Antibody Fv variants against OsmC

Target, the bacterial osmotically inducible protein OsmC: MGVKISCDYLGDLRVRATHGPSGVELITDAPVDNQGKGESFSPTDLAATALASCILTILGIQARGLGLDFRGMRIEVEKHMTAQPPRRIAKLDVAIRMPAGIPEDLRPRLMRAAEACPVKQSLHPDTEIALVWEWR

Starting antibody Fv: VH: QVQLVQSGAEVKKPGASVKVSCKAFGYTFTDYLIHWVRQAPGQGLEWVGWIYPSDGRTNYAQKFQGRVTMTRDTSISTAYMELSRLRSDDTAVYYCAREIGSLIALDIWGQGTMVTVSS VL: DIQMTQSPSSVSASVGDRVTIACRASESVLDFLNWYQQRPGKAPQLLIYAANKLYSGVPSRFSGSGSGTDFTLTINSLQPEDFATYYCQQGLVSPTTFGGGTKLEIK

Structure prediction before any mutation:
């Protein structure tokens, strides 16, 4: 059973997306360097956001199973577009900041879990995804 | 030669408790989760829980919550599983197994400990 | 809890045959799917981790495939020592769960 998402063009390169099951909405805007006003996430910004949120979700699943509290973990992602056609995401630099108190010998498990992100599997195979971990 | 060596077979009456040991050799005991998995005669594998030897935290299957206690002694690299209020359907081979975190898989298993619960 | 369903529950095959064993998860387990071999009277042994990666020392006639909910273990050119019971296991969420097993009998 699929998830229905409705998208409505609002004019001025703005789109409203509605998540069918929950009714939650979000608004996209084209980036300034591609004829937009840069007043919300661009479509490719959403792709970068999807990667970050997917990694955080998987790490949350690990926290539940390990009886740990990962509140305060944070990802910063930097999106880099191709310099030459076709225009696509060339690289996503992902900085993963974990909270204090995580036992050091559990790090390989968490890193293994994060690598399994289904958004990563869905991105173009030539998109470089660089994960850098900051352990406290 | 990484291995896990378990204590010997046990015969218990209903209502008793059993404590099975699992001694680790050839690796740093505190670096890896130890899972306990049981197998009733002729049946499949059933997860009981795990212990993290470094700090002693545990996670138990709901079915065993309240009857199982997993502990460890890091000075002798040994994990323990104690199951209380035994009943005949607890008759099984009990395995300990190491989880290698970079694979999230059970790569080294003990030889198993038969626990028989009968009148 | 994520239920792991294996099929068939048993299979008979001849030496040299190709055998395929299926494992289905009730929810996506991504690639957190392991396969174990258990010979009679012995502890299980890891064969495949991450759905399709061979554990060290496992013969190349074993292979795994699939992702999400549907997974397959394949044995190419069955050997007499492959007589065993095979279990899948999901490692994504607690509690970790095993399939019911598939007993492979050699004709």
């Amino acid at each position: 059973m699929g998830v229905k998402i409705s998208c409505d063009y609002l004019g001025d390169l703005r789109v409203r997306a509605t998540h069918g099951p929950s009714g939650v909405e979000l608004i996209t805007d084209a980036p300034v360097d591609n004829q937009g006003k840069g007043e919300s996430f661009s479509p490719t910004d959403l792709a970068a956001t999807a990667l970050a949120s997917c990694i955080l979700t998987i790490l949350g699943i690990q926290a539940r199973g390990l009886g740990l509290d990962f509140r305060g973990m944070r990802i910063e992602v930097e999106k880099h577009m191709t310099a030459q056609p076709p225009r696509r995401i060339a690289k996503l630099d992902v900085a993963i900041r974990m909270p204090a108190g995580i036992p050091e010998d559990l790090r390989p498990r968490l890193m293994r879990a994060a690598e399994a992100c289904p958004v990563k599997q869905s991105l173009h195979p030539d998109t470089e995804i660089a994960l850098v971990w900051e352990w406290r | 030669q990484v291995q896990l060596v378990q204590s010997g077979a046990e015969v218990k009456k209903p209502g008793a408790s059993v404590k099975v040991s699992c001694k680790a050799f050839g690796y740093t005991f505190t670096d890896y989760l130890i899972h306990w998995v049981r197998q009733a005669p002729g049946q499949g594998l059933e997860w009981v829980g795990w212990i993290y030897p470094s700090d002693g935290r545990t996670n138990y299957a709901q079915k065993f919550q309240g009857r199982v206690t997993m502990t460890r002694d890091t000075s002798i690299s040994t994990a323990y599983m104690e199951l209380s209020r035994l009943r005949s359907d607890d008759t099984a081979v009990y395995y300990c197994a190491r989880e290698i975190g970079s694979l999230i898989a059970l790569d080294i298993w003990g030889q198993g400990t038969m626990v028989t619960v009968s009148s | 809890d994520i239920q792991m369903t294996q099929s068939p529950s048993s299979v008979s095959a001849s030496v040299g045959d190709r055998v395929t064993i299926a494992c289905r998860a009730s929810e996506s387990v991504l690639d957190f799917l392991n396969w174990y071999q258990q010979r009679p009277g012995k502890a299980p042994q890891l064969l495949i981790y991450a759905a399709n990666k061979l554990y060290s020392g496992v013969p190349s006639r074993f292979s795994g495939s699939g992702s999400g909910t549907d997974f397959t273990l394949t044995i190419n050119s069955l050997q007499p020592e492959d007589f065993a019971t095979y279990y899948c296991q999901q490692g994504l969420v607690s509690p970790t769960t095993f399939g019911g097993g598939t007993k492979l009998e050699i004709k």

The site is mostly helical. One stretch of the target runs from Ile58 to Leu66 and into a loop at Gly67 and Leu68. The other runs from Pro103 to Pro118 and carries the charged Asp105, Arg109 and Arg112. Numbering is sequential along each chain shown and follows no antibody scheme.

Nothing here is measured in a lab: the structures and the effect of each mutation are computed predictions. Each trial is built on and compared with the incumbent, the best design so far.

Trial 1. Light-chain Phe32 to Ile, in CDR-L1, replaces a ring lying against target Arg112, Ala113 and Ala116. The predicted call is enhanced binding, and the variant becomes the incumbent. Ile32 keeps only the Ala116 contact, and light-chain Leu30 now reaches that alanine too. A smaller side chain may let the loop settle closer to this flat stretch of helix.

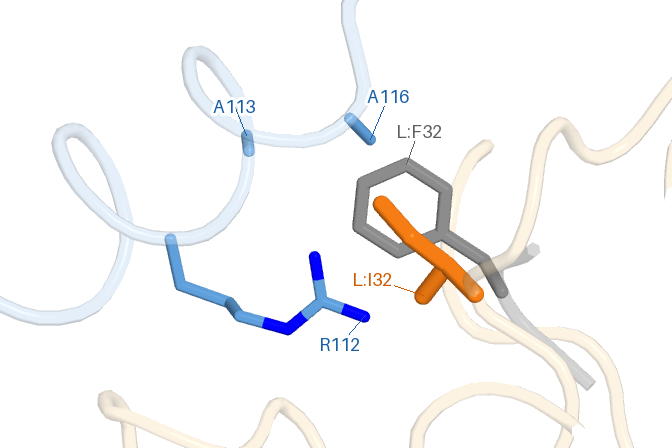
Light-chain Phe32 to Ile, with the old side chain in gray, the new one in orange, and target Arg112, Ala113 and Ala116 in blue. Only one of the repeated predictions is pictured each time, with dashes for its possible hydrogen bonds; a bond that most other predictions lack is treated as absent in the text.

Trial 2. Heavy-chain Ser102 to Ile, in CDR-H3, changes a residue that only grazes target Pro108, Arg109 and Arg112. The mutation is worth a look because it is predicted to impair binding severely. The incumbent stays. The variant cannot be placed reliably on the target, so its contacts are unknown, but there may be no room here for a branched side chain.

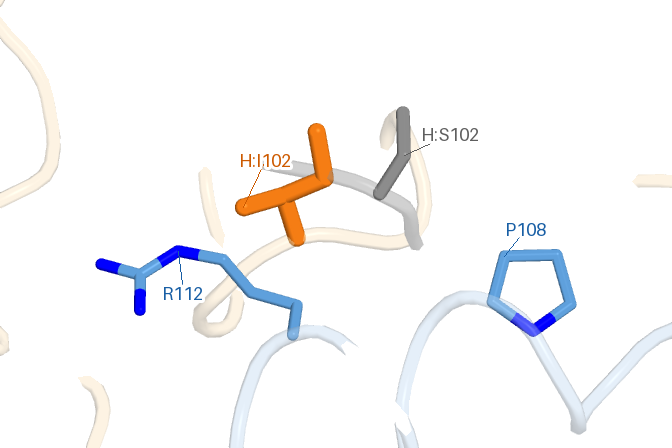
Heavy-chain Ser102 to Ile, overlaid on the earlier design's pose, with target Pro108 and Arg112.

Trial 3. Heavy-chain Arg57 to Met, in CDR-H2, comes with light-chain Ala50 to Trp, in CDR-L2. The arginine hydrogen-bonds to the backbone of target Gly67, and the alanine brushes target Arg112. The computed outcome is a greatly destabilized complex, and neither mutation is kept. No dependable structure emerges. The missing hydrogen-bond donor, the added bulk near target Arg112, or both could be responsible.

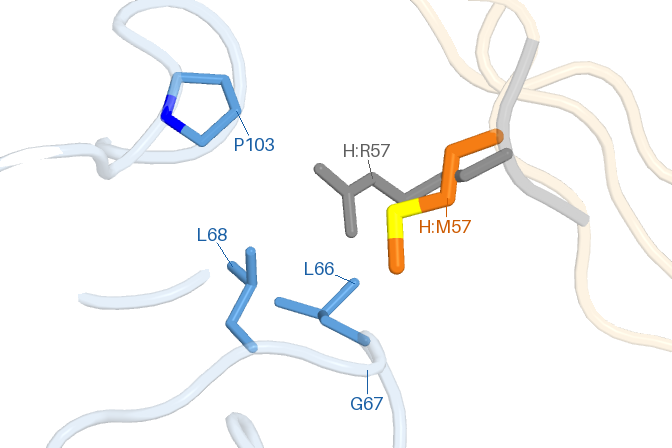
Heavy-chain Arg57 to Met, overlaid on the earlier design's pose, with target Leu66, Gly67, Leu68 and Pro103.

Trial 4. Light-chain Gly91 to Asp and Leu92 to Phe are neighbors in CDR-L3. The glycine hardly reaches target Arg109, and the leucine's backbone hydrogen-bonds to target Gln62. The prediction is that the pair enhances binding, so both join the incumbent. Asp91 makes a salt bridge and a backbone hydrogen bond to target Arg109. Phe92 keeps the Gln62 bond and rests against target Ile58 and Ile61. Charge pairing and nonpolar burial may both help, but the trial cannot divide the credit.

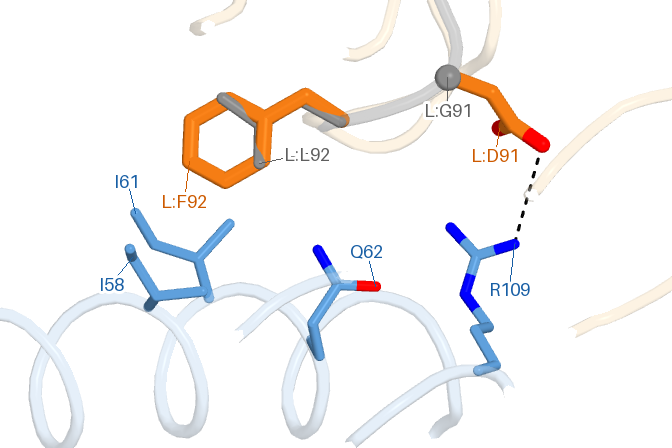
Light-chain Gly91 to Asp and Leu92 to Phe, with target Ile58, Ile61, Gln62 and Arg109.

Trial 5. Heavy-chain Tyr52 to Leu, in CDR-H2, replaces a residue that covers target Pro103, Asp105 and Leu106 and hydrogen-bonds to Asp105. It is of interest because predicted binding hardly moves, and the incumbent stays. Leu52 touches the same residues without the hydrogen bond. Heavy-chain Ser54 now bonds to target Asp105 and heavy-chain Leu33 touches it, while the like-charged heavy-chain Asp31 loses contact with it. Light-chain Phe92 comes off target Ile58. The gains and losses plausibly cancel.

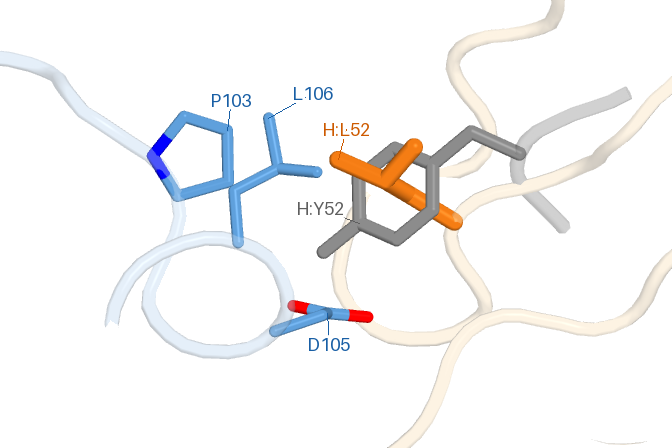
Heavy-chain Tyr52 to Leu, with target Pro103, Asp105 and Leu106.

Trial 6. Heavy-chain Gly101 to Ala adds a methyl group where CDR-H3 skims target Pro108, Arg109 and Arg112. The modelled outcome is a more stable complex, and the mutation is carried forward. Ala101 sits against target Pro108 and Arg109. The methyl probably fills a small gap, and may also stiffen the loop.

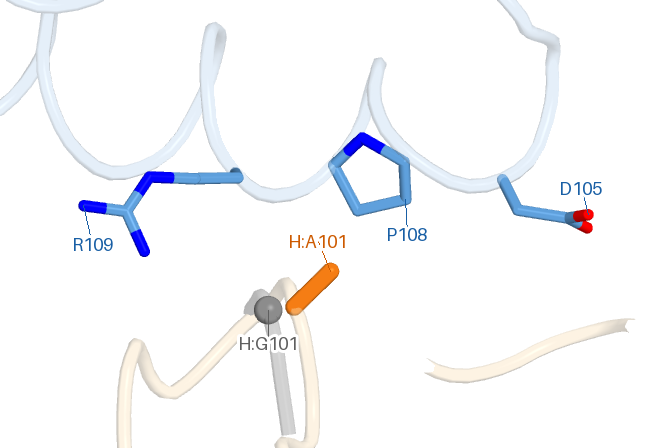
Heavy-chain Gly101 to Ala, with target Asp105, Pro108 and Arg109.

Trial 7. Light-chain Phe92 to Asn changes the residue that lies on target Ile58 and Ile61 and bonds through its backbone to target Gln62. The predicted call is reduced binding, so Phe92 stays. Asn92 keeps the backbone bond but loses both isoleucines. This suggests that covering the nonpolar patch matters, a job for which a short polar amide is poorly suited.

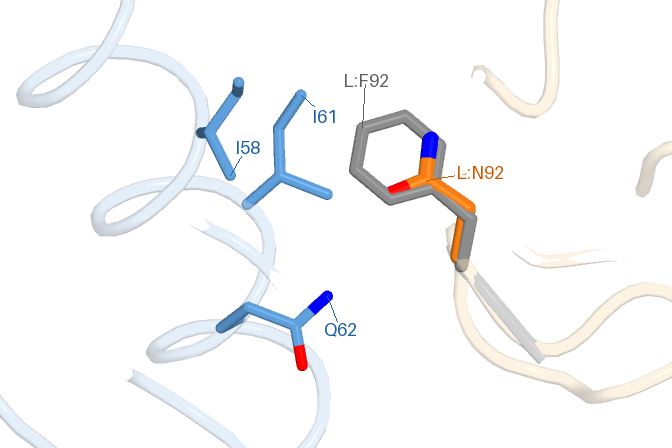
Light-chain Phe92 to Asn, with target Ile58, Ile61 and Gln62.

Trial 8. Heavy-chain Tyr52 to Arg comes with light-chain Val93 to Leu, in CDR-L3. In this incumbent the tyrosine touches target Pro103 and Asp105, hydrogen-bonding to the latter, and the valine grazes target Ile61. The pair merits a look because it greatly impairs predicted binding, and neither is kept. Arg52 contacts target Asp105 and Leu106 but loses Pro103 and the hydrogen bond, and forms no salt bridge. Leu93 gains contact with target Ile61 and heavy-chain Arg57 with target Gly67, while heavy-chain Asp31 and Leu33 lose theirs. A disturbed fit around position 52 is a plausible cause, though neither mutation is tested alone.

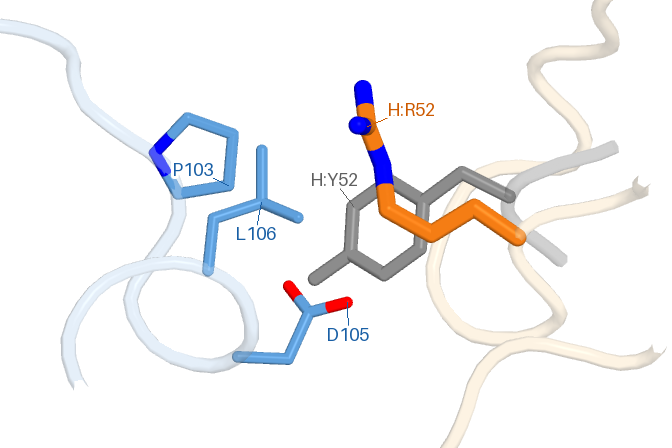
Heavy-chain Tyr52 to Arg, with target Pro103, Asp105 and Leu106.

Trial 9. Heavy-chain Tyr52 to Asn and Ala101 to Val alter the ring on target Pro103 and Asp105 and the methyl on target Pro108 and Arg109. The computed outcome is a much less stable complex, and the incumbent stands. Asn52 and heavy-chain Ser54 hydrogen-bond to target Asp105, but the ring's packing is gone, as is the contact from heavy-chain Asp31. Val101 keeps the alanine's partners. The cost could lie in the lost ring, in crowding by the valine, or in both.

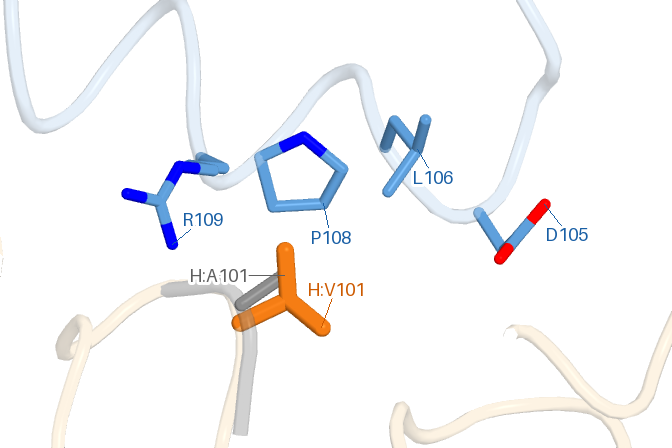
Heavy-chain Ala101 to Val, with target Asp105, Leu106, Pro108 and Arg109.

Trial 10. Heavy-chain Thr30 to Asn, in CDR-H1, accompanies heavy-chain Asn59 to Phe, in CDR-H2. Thr30 is at the fringe of target Asp105, and Asn59 hydrogen-bonds to the backbone of target Gly65. The prediction is that the pair reduces binding, and both are dropped. Asn30 remains peripheral, while Phe59 leans on Gly65 without the bond. Losing a polar partner for the target backbone seems the likelier cause, though it is not isolated.

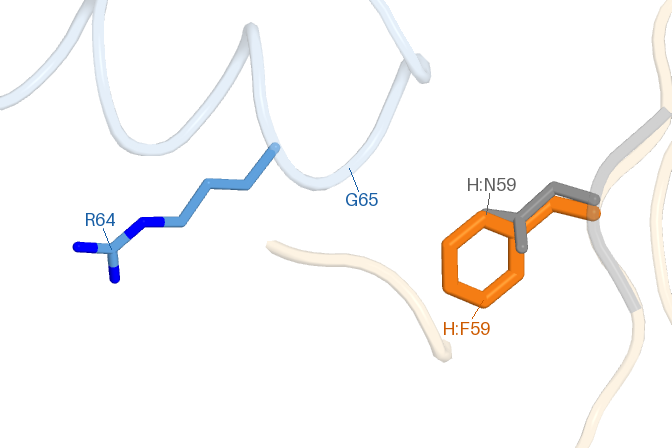
Heavy-chain Asn59 to Phe, with target Arg64 and Gly65.

Trial 11. Heavy-chain Tyr52 to Leu returns, now on an incumbent carrying heavy-chain Ala101. The tyrosine rests on target Pro103 and Asp105 and bonds to the latter. The repeat is worth a look because it impairs predicted binding, so Tyr52 stays. As in trial 5, Leu52 touches target Pro103, Asp105 and Leu106, and heavy-chain Ser54 bonds to Asp105 as heavy-chain Asp31 leaves it. Compensation for the lost hydroxyl may be less complete here, but the contacts do not clearly explain the difference.

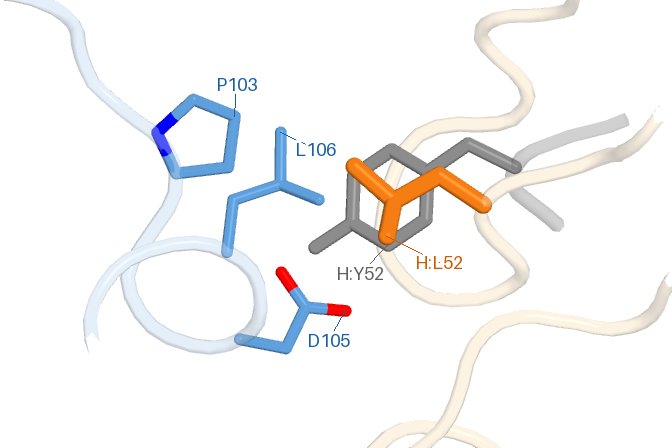
Heavy-chain Tyr52 to Leu, beside target Pro103, Asp105 and Leu106.

Trial 12. Heavy-chain Leu33 to Met, in CDR-H1, changes a side chain seated against target Leu106. The modelled outcome is a destabilized complex, and Leu33 is retained. Met33 only brushes target Leu66 and Leu106. Both side chains are nonpolar, so the branched shape of leucine probably fits better than the flexible chain of methionine.

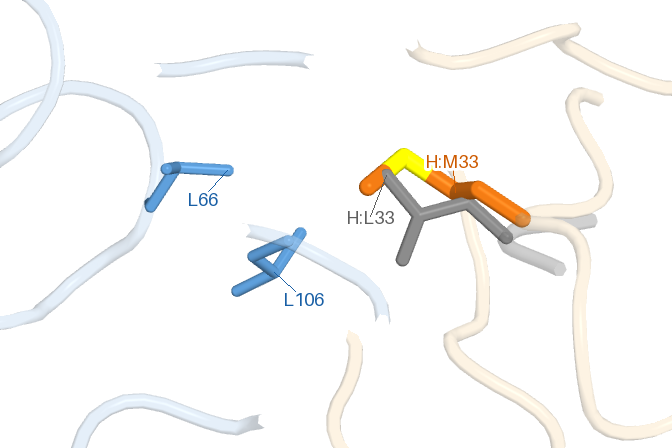
Heavy-chain Leu33 to Met, with target Leu66 and Leu106.

Trial 13. Heavy-chain Ile104 to Trp, in CDR-H3, replaces a residue in contact with target Arg109, Arg112 and Ala113. The predicted call is sharply reduced binding, and the incumbent stays. The variant has no trustworthy placement on the target. An indole is probably too large for the space that isoleucine occupies against this helix.

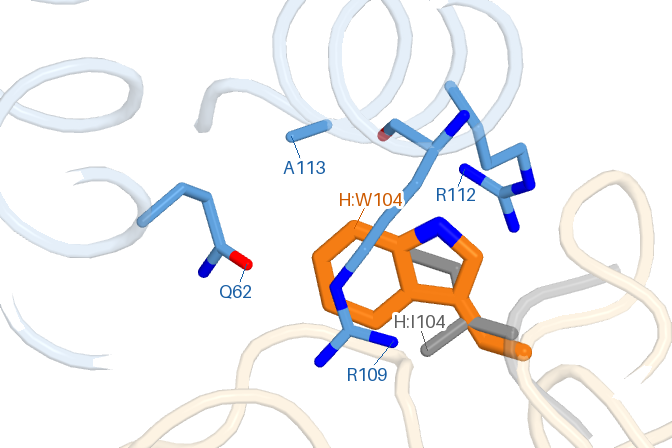
Heavy-chain Ile104 to Trp, with target Gln62, Arg109, Arg112 and Ala113.

Trial 14. Heavy-chain Ala101 to Tyr comes with light-chain Leu30 to Trp, in CDR-L1. The alanine meets target Pro108 and Arg109, and the leucine meets target Ile58, Ala116 and Pro118. The pair is notable because it is expected to impair binding severely, and neither is kept. Tyr101 adds target Asp105 and Leu106, Trp30 adds target Cys54 and Cys117, and light-chain Asp31 reaches target Ala116. However, light-chain Asp91 loses its backbone bond to target Arg109, and heavy-chain Leu33 and light-chain Ile32 come off target Leu106 and Ala113, respectively. One or both rings may gain contacts by displacing well-fitted neighbors.

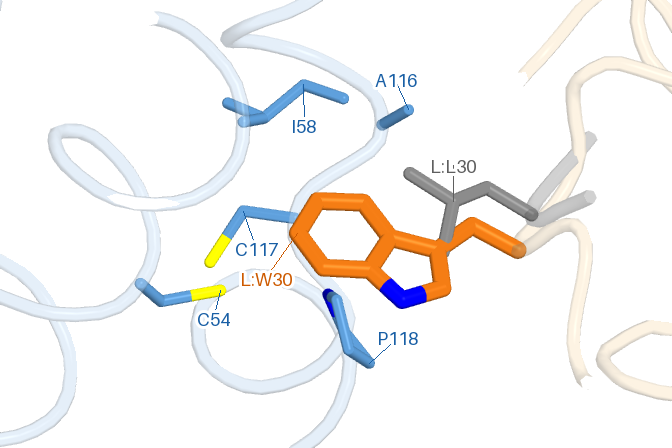
Light-chain Leu30 to Trp, with target Cys54, Ile58, Ala116, Cys117 and Pro118.

Trial 15. Heavy-chain Asp31 to Gly, in CDR-H1, is paired with heavy-chain Arg57 to Tyr. The aspartate touches the like-charged target Asp105, and the arginine now only skirts target Leu66, Gly67, Leu68 and Pro103. The computed outcome is a less stable complex, so the incumbent stands. Gly31 scarcely reaches Asp105, and Tyr57 lies against Gly67. Any relief of repulsion may be outweighed by lost packing, a looser loop or the removal of the arginine; the contacts do not settle which.

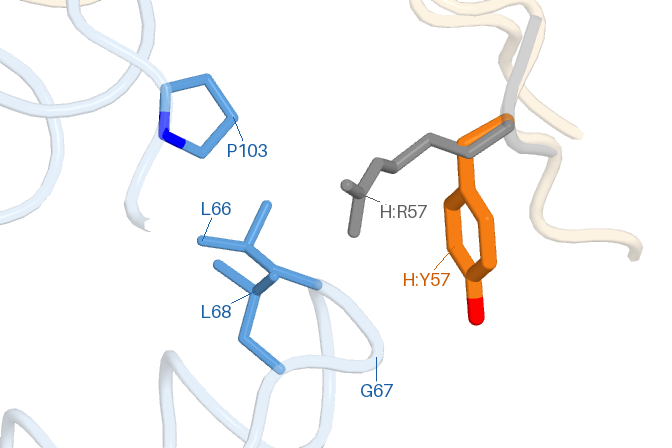
Heavy-chain Arg57 to Tyr, with target Leu66, Gly67, Leu68 and Pro103.

Trial 16. Heavy-chain Glu99 to Asp shortens a CDR-H3 side chain that forms a salt bridge with target Arg109. The predicted call is essentially no change in binding, and the incumbent keeps Glu99. Asp99 makes the same bridge, which suggests that the flexible arginine can meet an acid of either length.

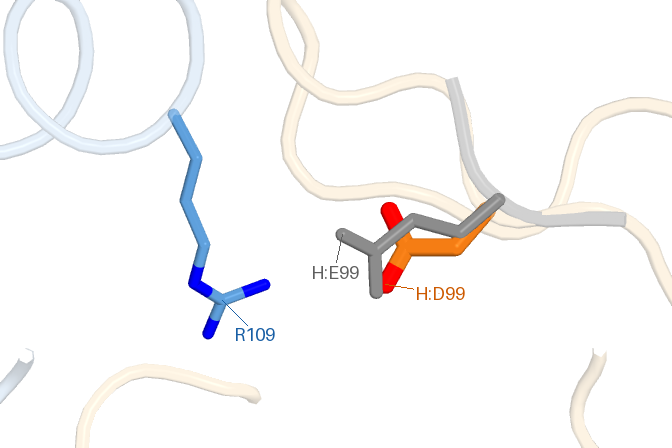
Heavy-chain Glu99 to Asp, with target Arg109.

Trial 17. Heavy-chain Glu99 to Trp puts a large neutral ring in place of that same partner of target Arg109. It deserves a look because it greatly impairs predicted binding, and Glu99 stays. The modelled complex is too uncertain to give contacts. Tryptophan cannot form the salt bridge that both acids make, and its bulk may add to the cost.

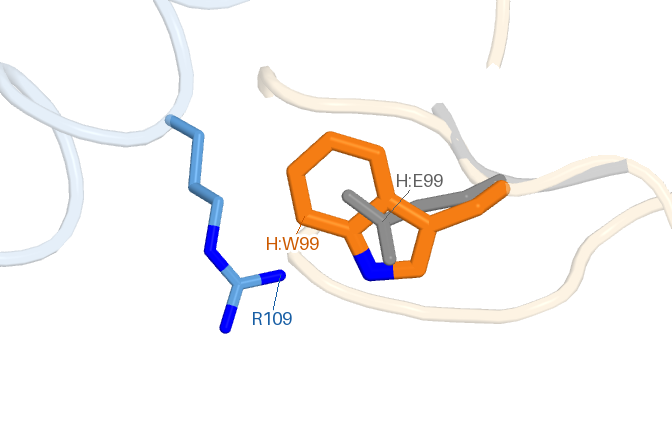
Heavy-chain Glu99 to Trp, overlaid on the earlier design's pose, with target Arg109.

The best design of the series is the incumbent from trial 6, which is predicted to bind far better than the start and has a confidently modelled interface. It carries light-chain Phe32 to Ile, Gly91 to Asp and Leu92 to Phe, together with heavy-chain Gly101 to Ala.

Final sequence: VH: QVQLVQSGAEVKKPGASVKVSCKAFGYTFTDYLIHWVRQAPGQGLEWVGWIYPSDGRTNYAQKFQGRVTMTRDTSISTAYMELSRLRSDDTAVYYCAREIASLIALDIWGQGTMVTVSS VL: DIQMTQSPSSVSASVGDRVTIACRASESVLDILNWYQQRPGKAPQLLIYAANKLYSGVPSRFSGSGSGTDFTLTINSLQPEDFATYYCQQDFVSPTTFGGGTKLEIK

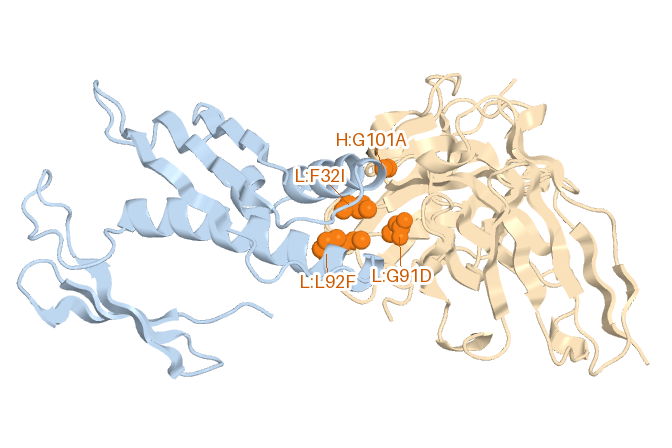
The whole final complex, with the target in pale blue, the binder in pale orange and the side chains that differ from the start as orange spheres.

Against this target, the predictions favor acids facing the arginines, surrounded by closely fitted nonpolar side chains. Target Arg109 pairs with heavy-chain position 99, where Glu and Asp serve about equally, and with light-chain Asp91. Target Arg112 pairs with light-chain Asp31. Neither light-chain acid is tested alone. Along the same helix, modest sizes are favored: Ala at heavy-chain 101, Ser at heavy-chain 102, Ile at heavy-chain 104 and light-chain 32, and Leu at heavy-chain 33.

Over target Ile58 and Ile61, the predictions favor a nonpolar ring at light-chain 92, with light-chain Leu30 alongside. The best design also keeps heavy-chain Trp50 on target Leu66, heavy-chain Asn59 bonded to the backbone of target Gly65, and heavy-chain Tyr52, which offers target Asp105 both packing and a hydrogen bond.

The predictions disfavor Trp at heavy-chain 99 or 104, Ile at heavy-chain 102 and a short polar residue at light-chain 92. Larger residues at heavy-chain 101 and light-chain 30 and 50 are also suspect, though that evidence comes only from paired mutations. Added contacts appear to help predicted binding when they leave the surrounding fit intact.